The target is the Na+-translocating membrane potential-generating system MpsC domain-containing protein from Tissierellia bacterium, possibly one domain of it. The binder is a nanobody, numbered sequentially along the chain shown. All structures and binding effects described here are computed predictions; none has been measured in a laboratory.

Target sequence: MKRREREKYKARKIIDELTGYLLRNNIKKLSIYLEIEEDRINISLWGQLTCTIPDLEDVIKLMNAKRVPEMEEYYEHLLGSGINANDMNLLGAMVDEASYELKEDRLEVRVTRFI

Starting binder sequence: QVQLVESGGGLVQAGDSLRLSCAASGRTSSFAIMGWFRQALGKEREFVAVISGSDGSTYYTDSVKGRFTISRDNAKNTVYLQMNSLKPEDTAVYYCARTIGYYEYNGNIYVTVDYWGQGTQVTVSS

The chemical problem is a surface of mixed character. Target acids E35, E37, E97 and E101 lie among the bases R40, K103 and R110, with apolar or aromatic side chains such as I60, Y100, L102 and F114 between them. A binder must pair charges without placing like beside like, and still bury some greasy surface. The target strand around Y100 to E104 also offers its backbone. In the starting model, CDR3 runs along that strand through backbone H-bonds, while CDR1 and CDR2 cover the neighboring charged patches.

### Trial 1: G53N + E104D

The binder is changed by G53N in CDR2 and E104D in CDR3. What follows for binding is a large predicted impairment, so the starting design remains the running best. There, G53 makes a backbone H-bond to target E101, and E104 exchanges backbone H-bonds with target L102 while sitting near the like-charged target E104. With both substitutions, the model finds no reliable placement for the binder. Aspartate keeps the charge but is shorter, which may matter; the pair leaves the blame unassigned.

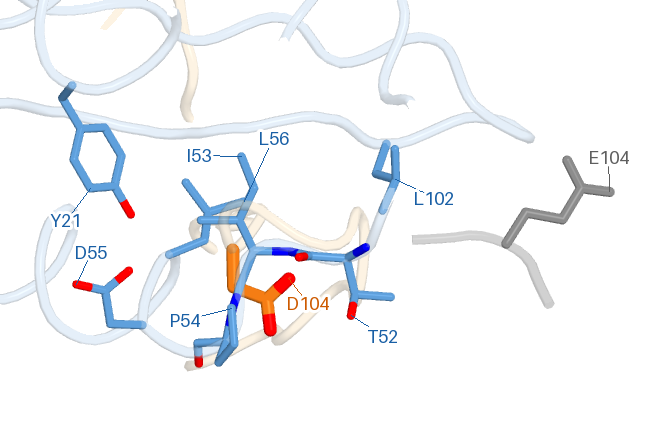
Binder E104D laid onto the earlier design's pose, with the old side chain gray, the new one orange and target residues, including L102, L56 and P54, blue. Dashes in these pictures mark polar contacts in a single prediction; the text follows the consensus of the predictions, so the two can differ.

### Trial 2: Y103I

Here is the call for Y103I, in CDR3: predicted binding is up, and the substitution is carried forward. Y103 packs on target L102; I103 packs on both Y100 and L102 of the target. A compact aliphatic side chain probably suits this apolar spot. Nearby, binder S29 trades its side-chain H-bond to E97 for one to T112, binder T112 adds packing on E57, and Y102 loses its H-bond to E101.

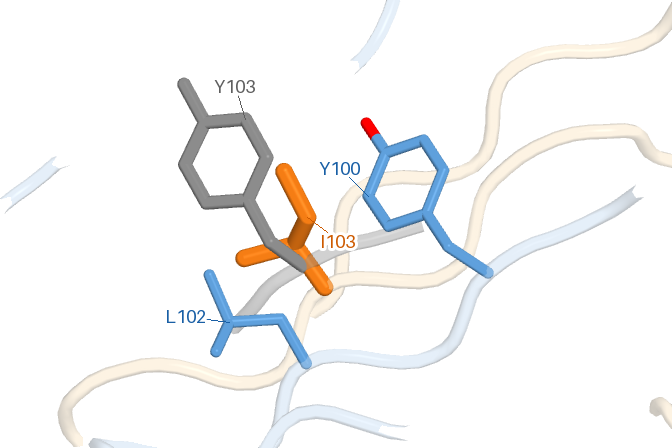
Close-up of binder Y103I with target residues Y100 and L102.

### Trial 3: R27Y + S30W + R98K

Computed R27Y + S30W + R98K vs. the running best; the expected outcome is negative for binding, and the running best stands. In CDR1, R27 H-bonds to the backbone of target D39 and I115 and packs on F114, though it sits near the like-charged R40; Y27 only grazes this area. W30 gains packing on target Y33, N42 and R110, where S30 had no steady contact. In CDR3, R98 has a salt bridge with E97 that K98 fails to keep. Losing that charge pair may outweigh the tryptophan's new packing, but the three changes are not separated.

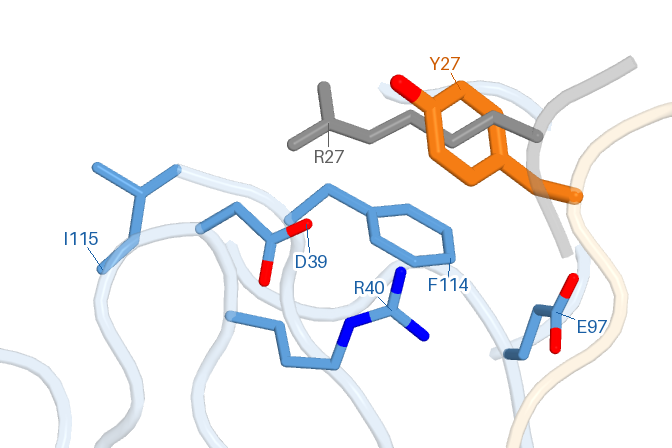
Close-up of binder R27Y with target residues D39, R40, E97, F114 and I115.

### Trial 4: I33F + S52R + Y105F

The binder is changed by I33F in CDR1, S52R in CDR2 and Y105F in CDR3. What follows for binding is no net effect, by prediction, and none of the three is kept. F33 still packs on target E101 but gives up R110. R52 gains a salt bridge with E101, where S52 had no steady contact, and F105 packs on target E104, which Y105 only brushes. Y102 meanwhile loses its packing on K103. The new charge pair may be offset by such losses.

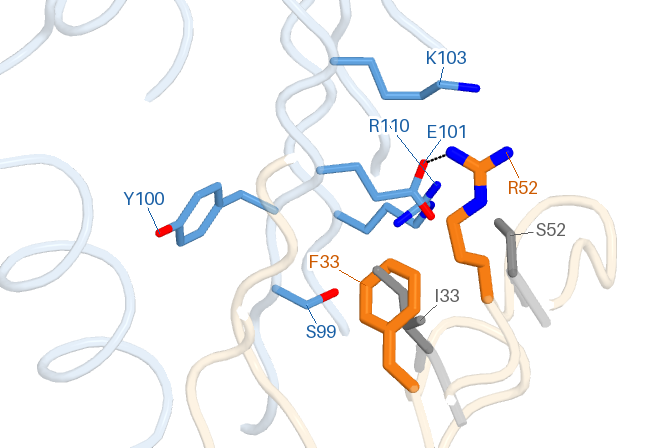
Close-up of binder I33F and S52R with target residues S99, Y100, E101, K103 and R110.

### Trial 5: I33W + G101Q + Y105E

Here is the call for I33W + G101Q + Y105E: predicted binding is far down, and the running best is unchanged. In CDR1, W33 keeps the packing of I33 on target E101 and R110. In CDR3, Q101 gains an H-bond to target Y100 and packs on it, while E105 remains at the margin of target E104. Binder T112 loses both its H-bond to and its packing on E57. An acid placed near another acid may be unfavorable, but these contacts do not explain so large a drop.

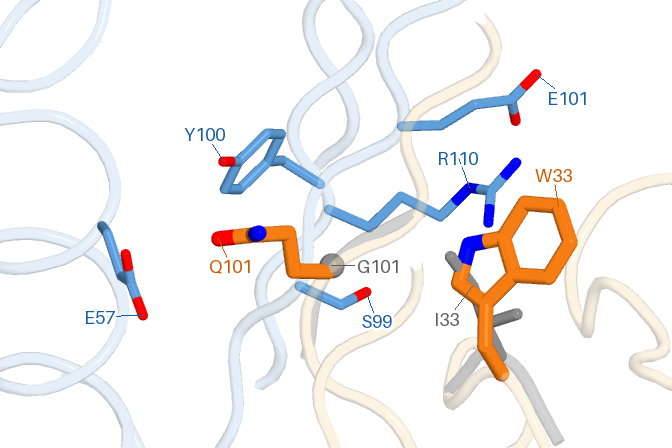
Close-up of binder I33W and G101Q with target residues E57, S99, Y100, E101 and R110.

### Trial 6: I100V + G101F + T112S

Computed I100V + G101F + T112S, all in CDR3, vs. the running best; the outcome is negative for predicted binding, and the substitutions are dropped. The binder moves to a different pose. I100 had packed on target K61 and shared a backbone H-bond with Y100; V100 now packs on L62, N89 and G92. F101 settles among Y75, I83, D87 and M88, and S112 leaves E57 for A65 and the backbone of G92. The large apolar F101 may favor this other, greasier patch.

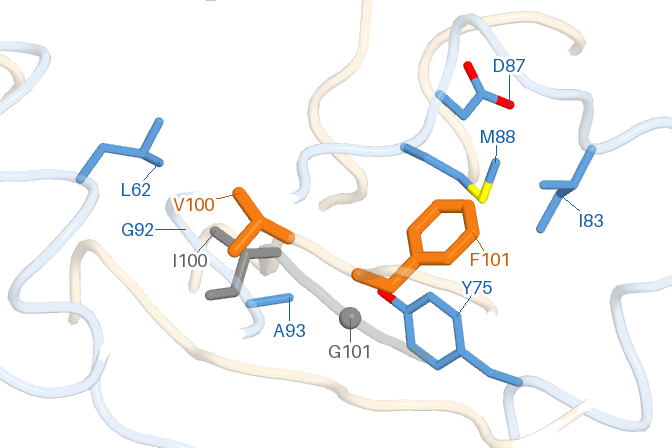
Binder I100V and G101F, the old binder laid onto the new pose, with target residues L62, Y75, I83, D87, M88, G92 and A93.

### Trial 7: Y59E

The binder is changed by Y59E in CDR2. What follows for binding is no net effect in the prediction, and Y59 is retained. Y59 H-bonds to target K103 and packs on it. E59 has the charge to pair with that lysine, yet makes no steady contact. The Y59 contact therefore probably contributes little.

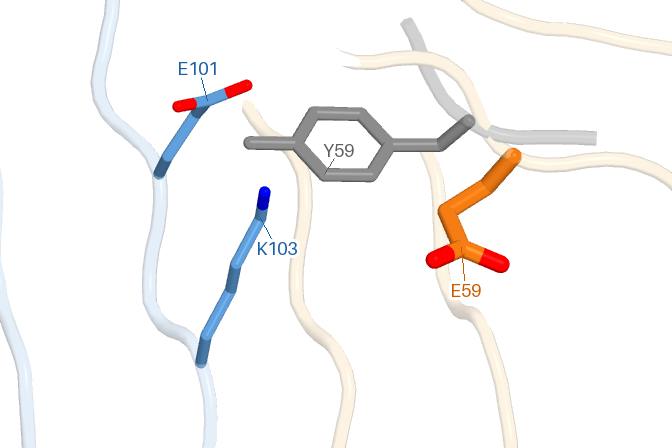
Close-up of binder Y59E with target residues E101 and K103.

### Trial 8: R98N + I100Q

Here is the call for R98N + I100Q, both in CDR3: predicted binding is down, and the running best stands. N98 loses the salt bridge of R98 with target E97. Q100 exchanges packing on K61 for packing on I60 and an H-bond to N64, while keeping the backbone H-bond with target Y100. Binder T28 also loses its H-bond to E97. Neutral asparagine cannot replace arginine's charge pairing, a likely part of the cost.

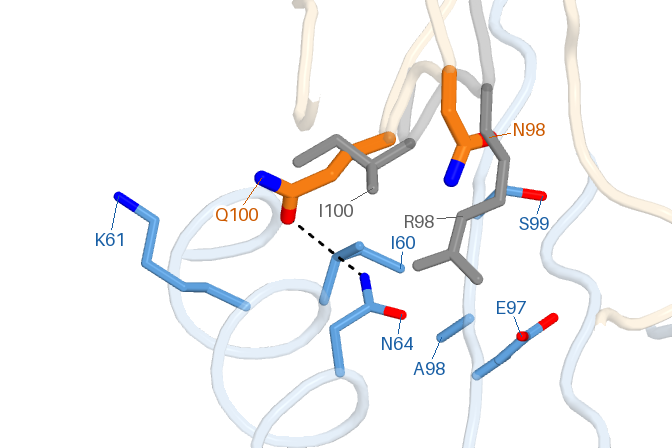
Close-up of binder I100Q and R98N with target residues I60, K61, N64, E97, A98 and S99.

### Trial 9: F31L + Y102W + E104D

Computed F31L + Y102W + E104D vs. the running best; the outcome is strongly negative for predicted binding, and nothing is carried forward. In the running best, CDR1 F31 packs on target N42 and R110. CDR3 Y102 shares backbone H-bonds with Y100 and L102 and packs on E101 and K103, while binder E104 pairs its backbone with L102 and E104 and packs on K103. The changed binder has no dependable predicted placement. E104D recurs from the first trial, so its shorter side chain is a suspect, not a proven cause.

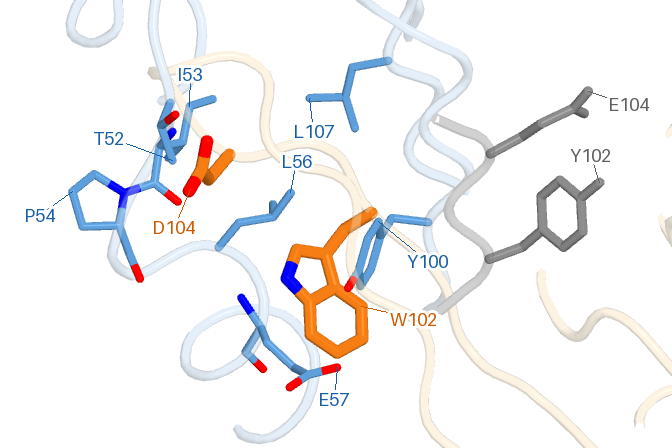
Binder Y102W and E104D laid onto the earlier design's pose, with target residues T52, I53, P54, L56, E57, Y100 and L107.

### Trial 10: T28I + S29L + T99K

The binder is changed by T28I and S29L in CDR1 and T99K in CDR3. What follows for binding is a large predicted impairment, and the running best is kept. T28 makes a backbone H-bond to target R40 and a side-chain one to E97. S29 makes a backbone H-bond to E97, with its side chain bonded to T112. T99 merely grazes S99. The altered binder cannot be placed with any certainty. Leucine cannot supply S29's side-chain H-bond, which may contribute.

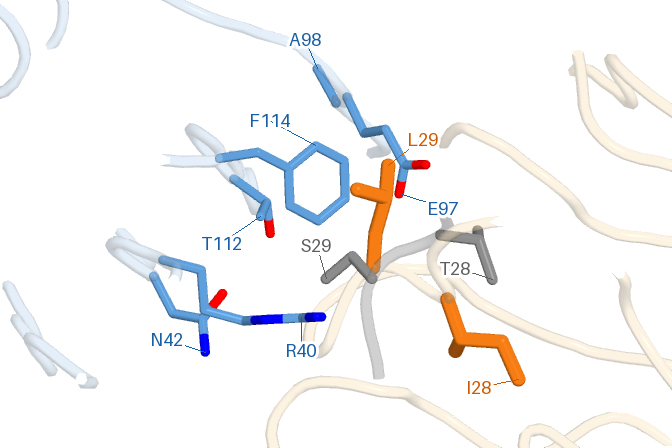
Binder S29L and T28I laid onto the earlier design's pose, with target residues R40, N42, E97, A98, T112 and F114.

### Trial 11: S30R + Y102W

Here is the call for S30R + Y102W: predicted binding is up, and both substitutions join the running best. In CDR1, S30 had no steady target contact; R30 forms a salt bridge with E35. In CDR3, W102 keeps the backbone H-bonds with target Y100 and L102 and the packing on E101 and K103. Binder S57 gains an H-bond to K103. The new pairing of opposite charges is a plausible source of the gain, though the two changes are not tested apart.

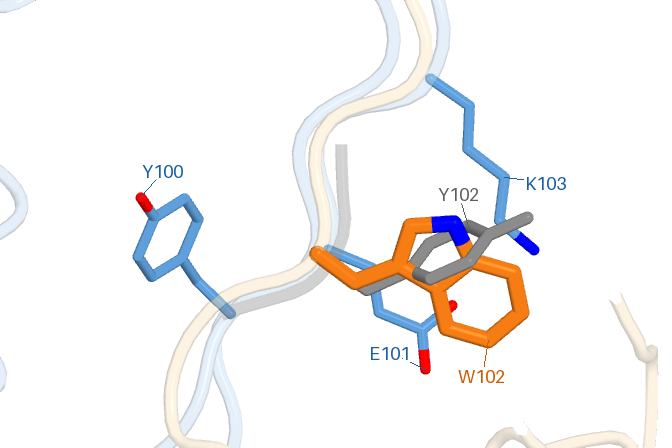
Close-up of binder Y102W with target residues Y100, E101 and K103.

### Trial 12: F31L + I103L

Computed F31L + I103L vs. the running best; the outcome is negative for predicted binding, and F31 and I103 stay. In CDR1, L31 keeps packing on target R110 but loses N42. In CDR3, L103 packs on L102 instead of Y100. R30 gains a salt bridge with E37, but also nears the like-charged R40. Leucine's lack of an aromatic ring may explain the weaker cover at position 31.

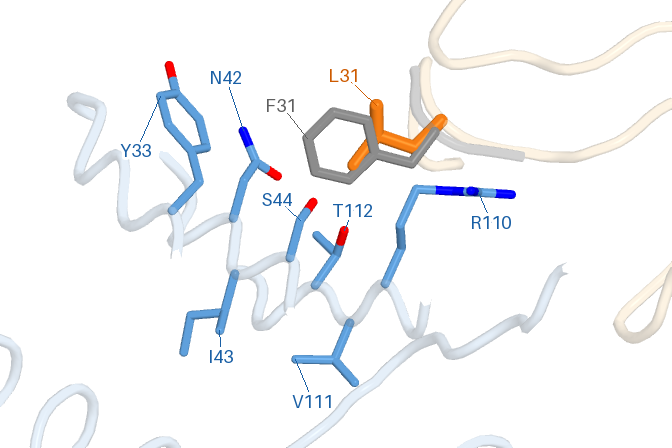
Close-up of binder F31L with target residues Y33, N42, I43, S44, R110, V111 and T112.

### Trial 13: S52K + E104P

The binder is changed by S52K in CDR2 and E104P in CDR3. What follows for binding is a large predicted impairment, leaving the running best in place. S52 now H-bonds to target E101, and binder E104 shares backbone H-bonds with target L102 and E104. After the change, no trustworthy arrangement emerges. Proline lacks the backbone N–H of other residues, so it may disrupt that pairing, but S52K is not excluded as a cause.

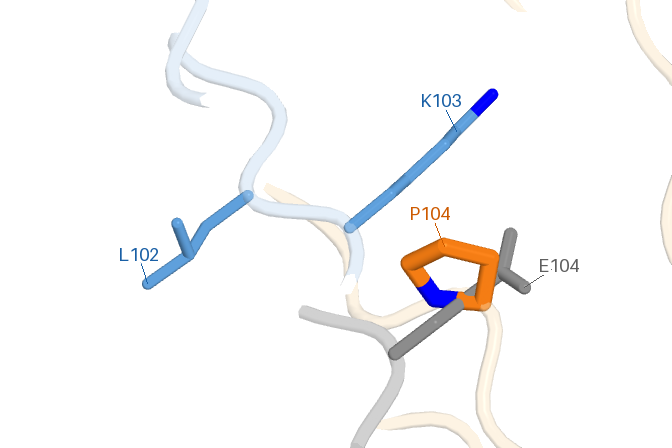
Binder E104P laid onto the earlier design's pose, with target residues L102 and K103.

### Trial 14: T28I + I100L + G101S

Here is the call for T28I + I100L + G101S: predicted binding is flat, and the running best does not change. In CDR1, I28 keeps the backbone H-bond to target R40 but loses the side-chain one to E97. In CDR3, L100 matches I100, packing on I60 and K61 with the backbone H-bond to Y100 intact, and S101 packs on Y100. R98 gains an H-bond to N64, while T112 loses its contacts with E57. Leucine and isoleucine are similar in size and polarity, consistent with the unchanged contacts at position 100.

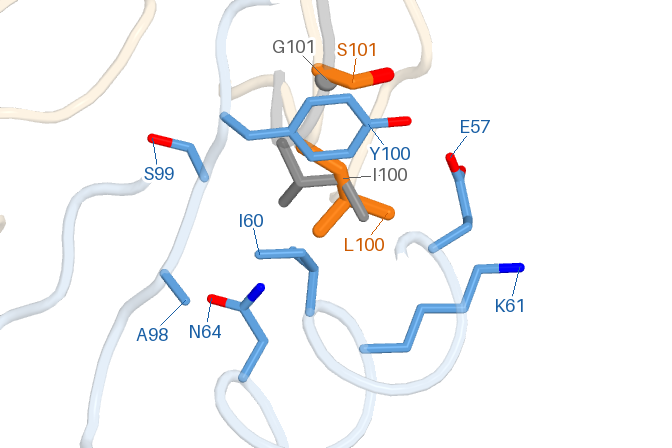
Close-up of binder I100L and G101S with target residues E57, I60, K61, N64, A98, S99 and Y100.

### Trial 15: F31W

Computed F31W, in CDR1, vs. the running best; the outcome is flat for predicted binding, and F31 remains. F31 packs on target N42 and R110; W31 keeps both and spreads onto Y33, I43 and S44. Either aromatic side chain seems to serve here, and the wider contact brings no predicted gain.

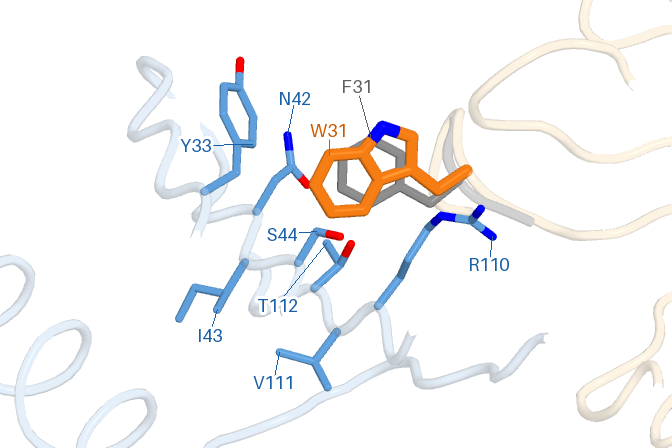
Close-up of binder F31W with target residues Y33, N42, I43, S44, R110, V111 and T112.

### Trial 16: S29N + I33M + I100L

The binder is changed by S29N and I33M in CDR1 and I100L in CDR3. What follows for binding is a large predicted impairment, and all three are discarded. N29 keeps the H-bonds of S29 to target E97 and T112 and adds packing on E97. M33 holds E101 but loses S99, and L100 reproduces the contacts of I100. S57 and W102 lose contacts with K103, while R30 gains a salt bridge with E37. These modest shifts do not account for the size of the fall.

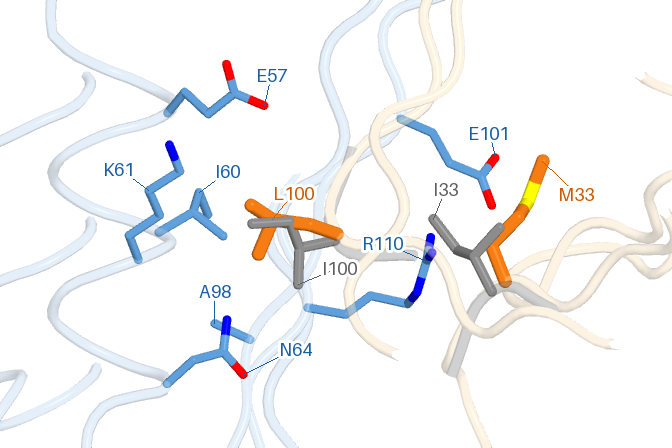
Close-up of binder I100L and I33M with target residues E57, I60, K61, N64, A98, E101 and R110.

### Trial 17: Y105R

Here is the call for Y105R, in CDR3: predicted binding is flat, and Y105 is retained for now. Both side chains only skirt target E104. Arginine has the right charge for that acid, but no salt bridge forms, which may be why nothing changes.

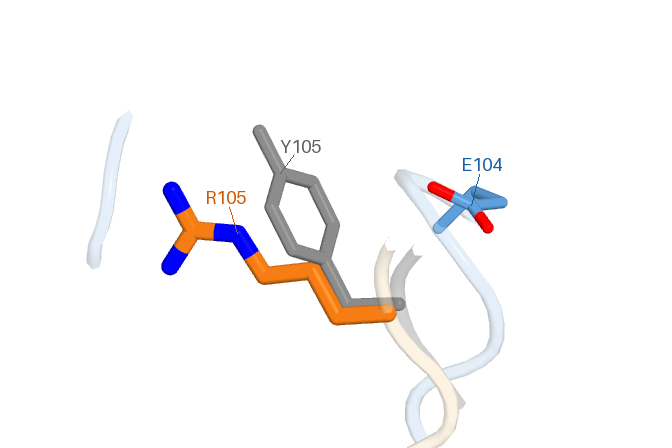
Close-up of binder Y105R with target residue E104.

### Trial 18: S54G + T99L + Y105R

Computed S54G + T99L + Y105R vs. the running best; the outcome is positive for predicted binding, and all three are carried forward. In CDR2, S54 H-bonds to target R110 and packs on it; G54 barely reaches R110 or E101. In CDR3, L99 and R105 stay as peripheral as T99 and Y105. Elsewhere, G53 gains a backbone H-bond to E101, and R30 bridges E37 as well as E35. That extra charge pairing may help, but no single substitution can be credited.

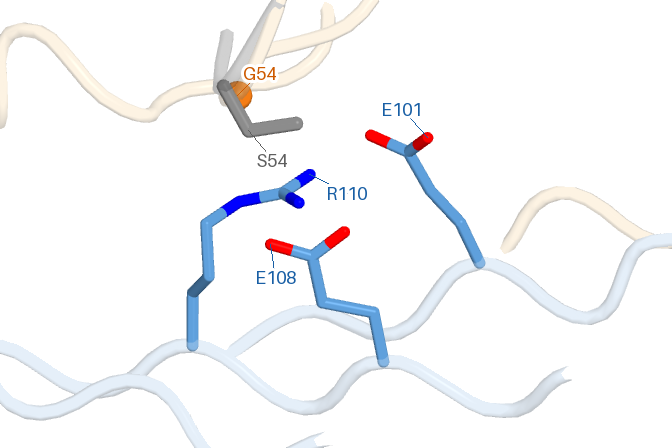
Close-up of binder S54G with target residues E101, E108 and R110.

### The overall best and what the target wants

The last running best is the overall best, predicted to bind far better than the start. It carries S30R, S54G, T99L, Y102W, Y103I and Y105R.

Final binder sequence: QVQLVESGGGLVQAGDSLRLSCAASGRTSRFAIMGWFRQALGKEREFVAVISGGDGSTYYTDSVKGRFTISRDNAKNTVYLQMNSLKPEDTAVYYCARLIGWIERNGNIYVTVDYWGQGTQVTVSS

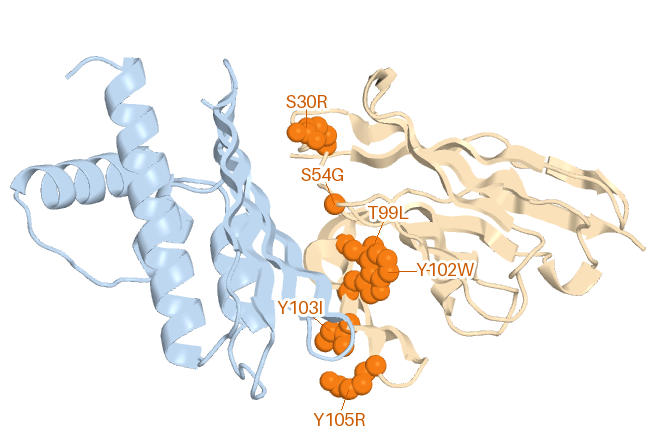
The whole final complex, target pale blue and binder pale orange, with side chains that differ from the start shown as orange spheres.

The predictions favor a binder whose CDR3 keeps its backbone paired with the target strand from Y100 to E104. Within that loop, position 103 favors isoleucine against Y100 and L102, position 100 accepts isoleucine or leucine, and tryptophan fits at 102. Glutamate at 104 is best left alone: every trial that replaced it fell sharply, always alongside other changes.

Charge comes next. Arginine at 98 suits target E97, and both trials that removed it did worse, again in combination. Arginine at 30 suits E35 and E37. Position 31 favors an aromatic side chain over N42 and R110, and serine at 29 is the cautious choice beside E97 and T112. Positions 59 and 105 look more permissive, though an acid at 105, near target E104, is a doubtful choice. A large apolar residue at 101 is also a risk, since the one trial containing it shifted the whole pose.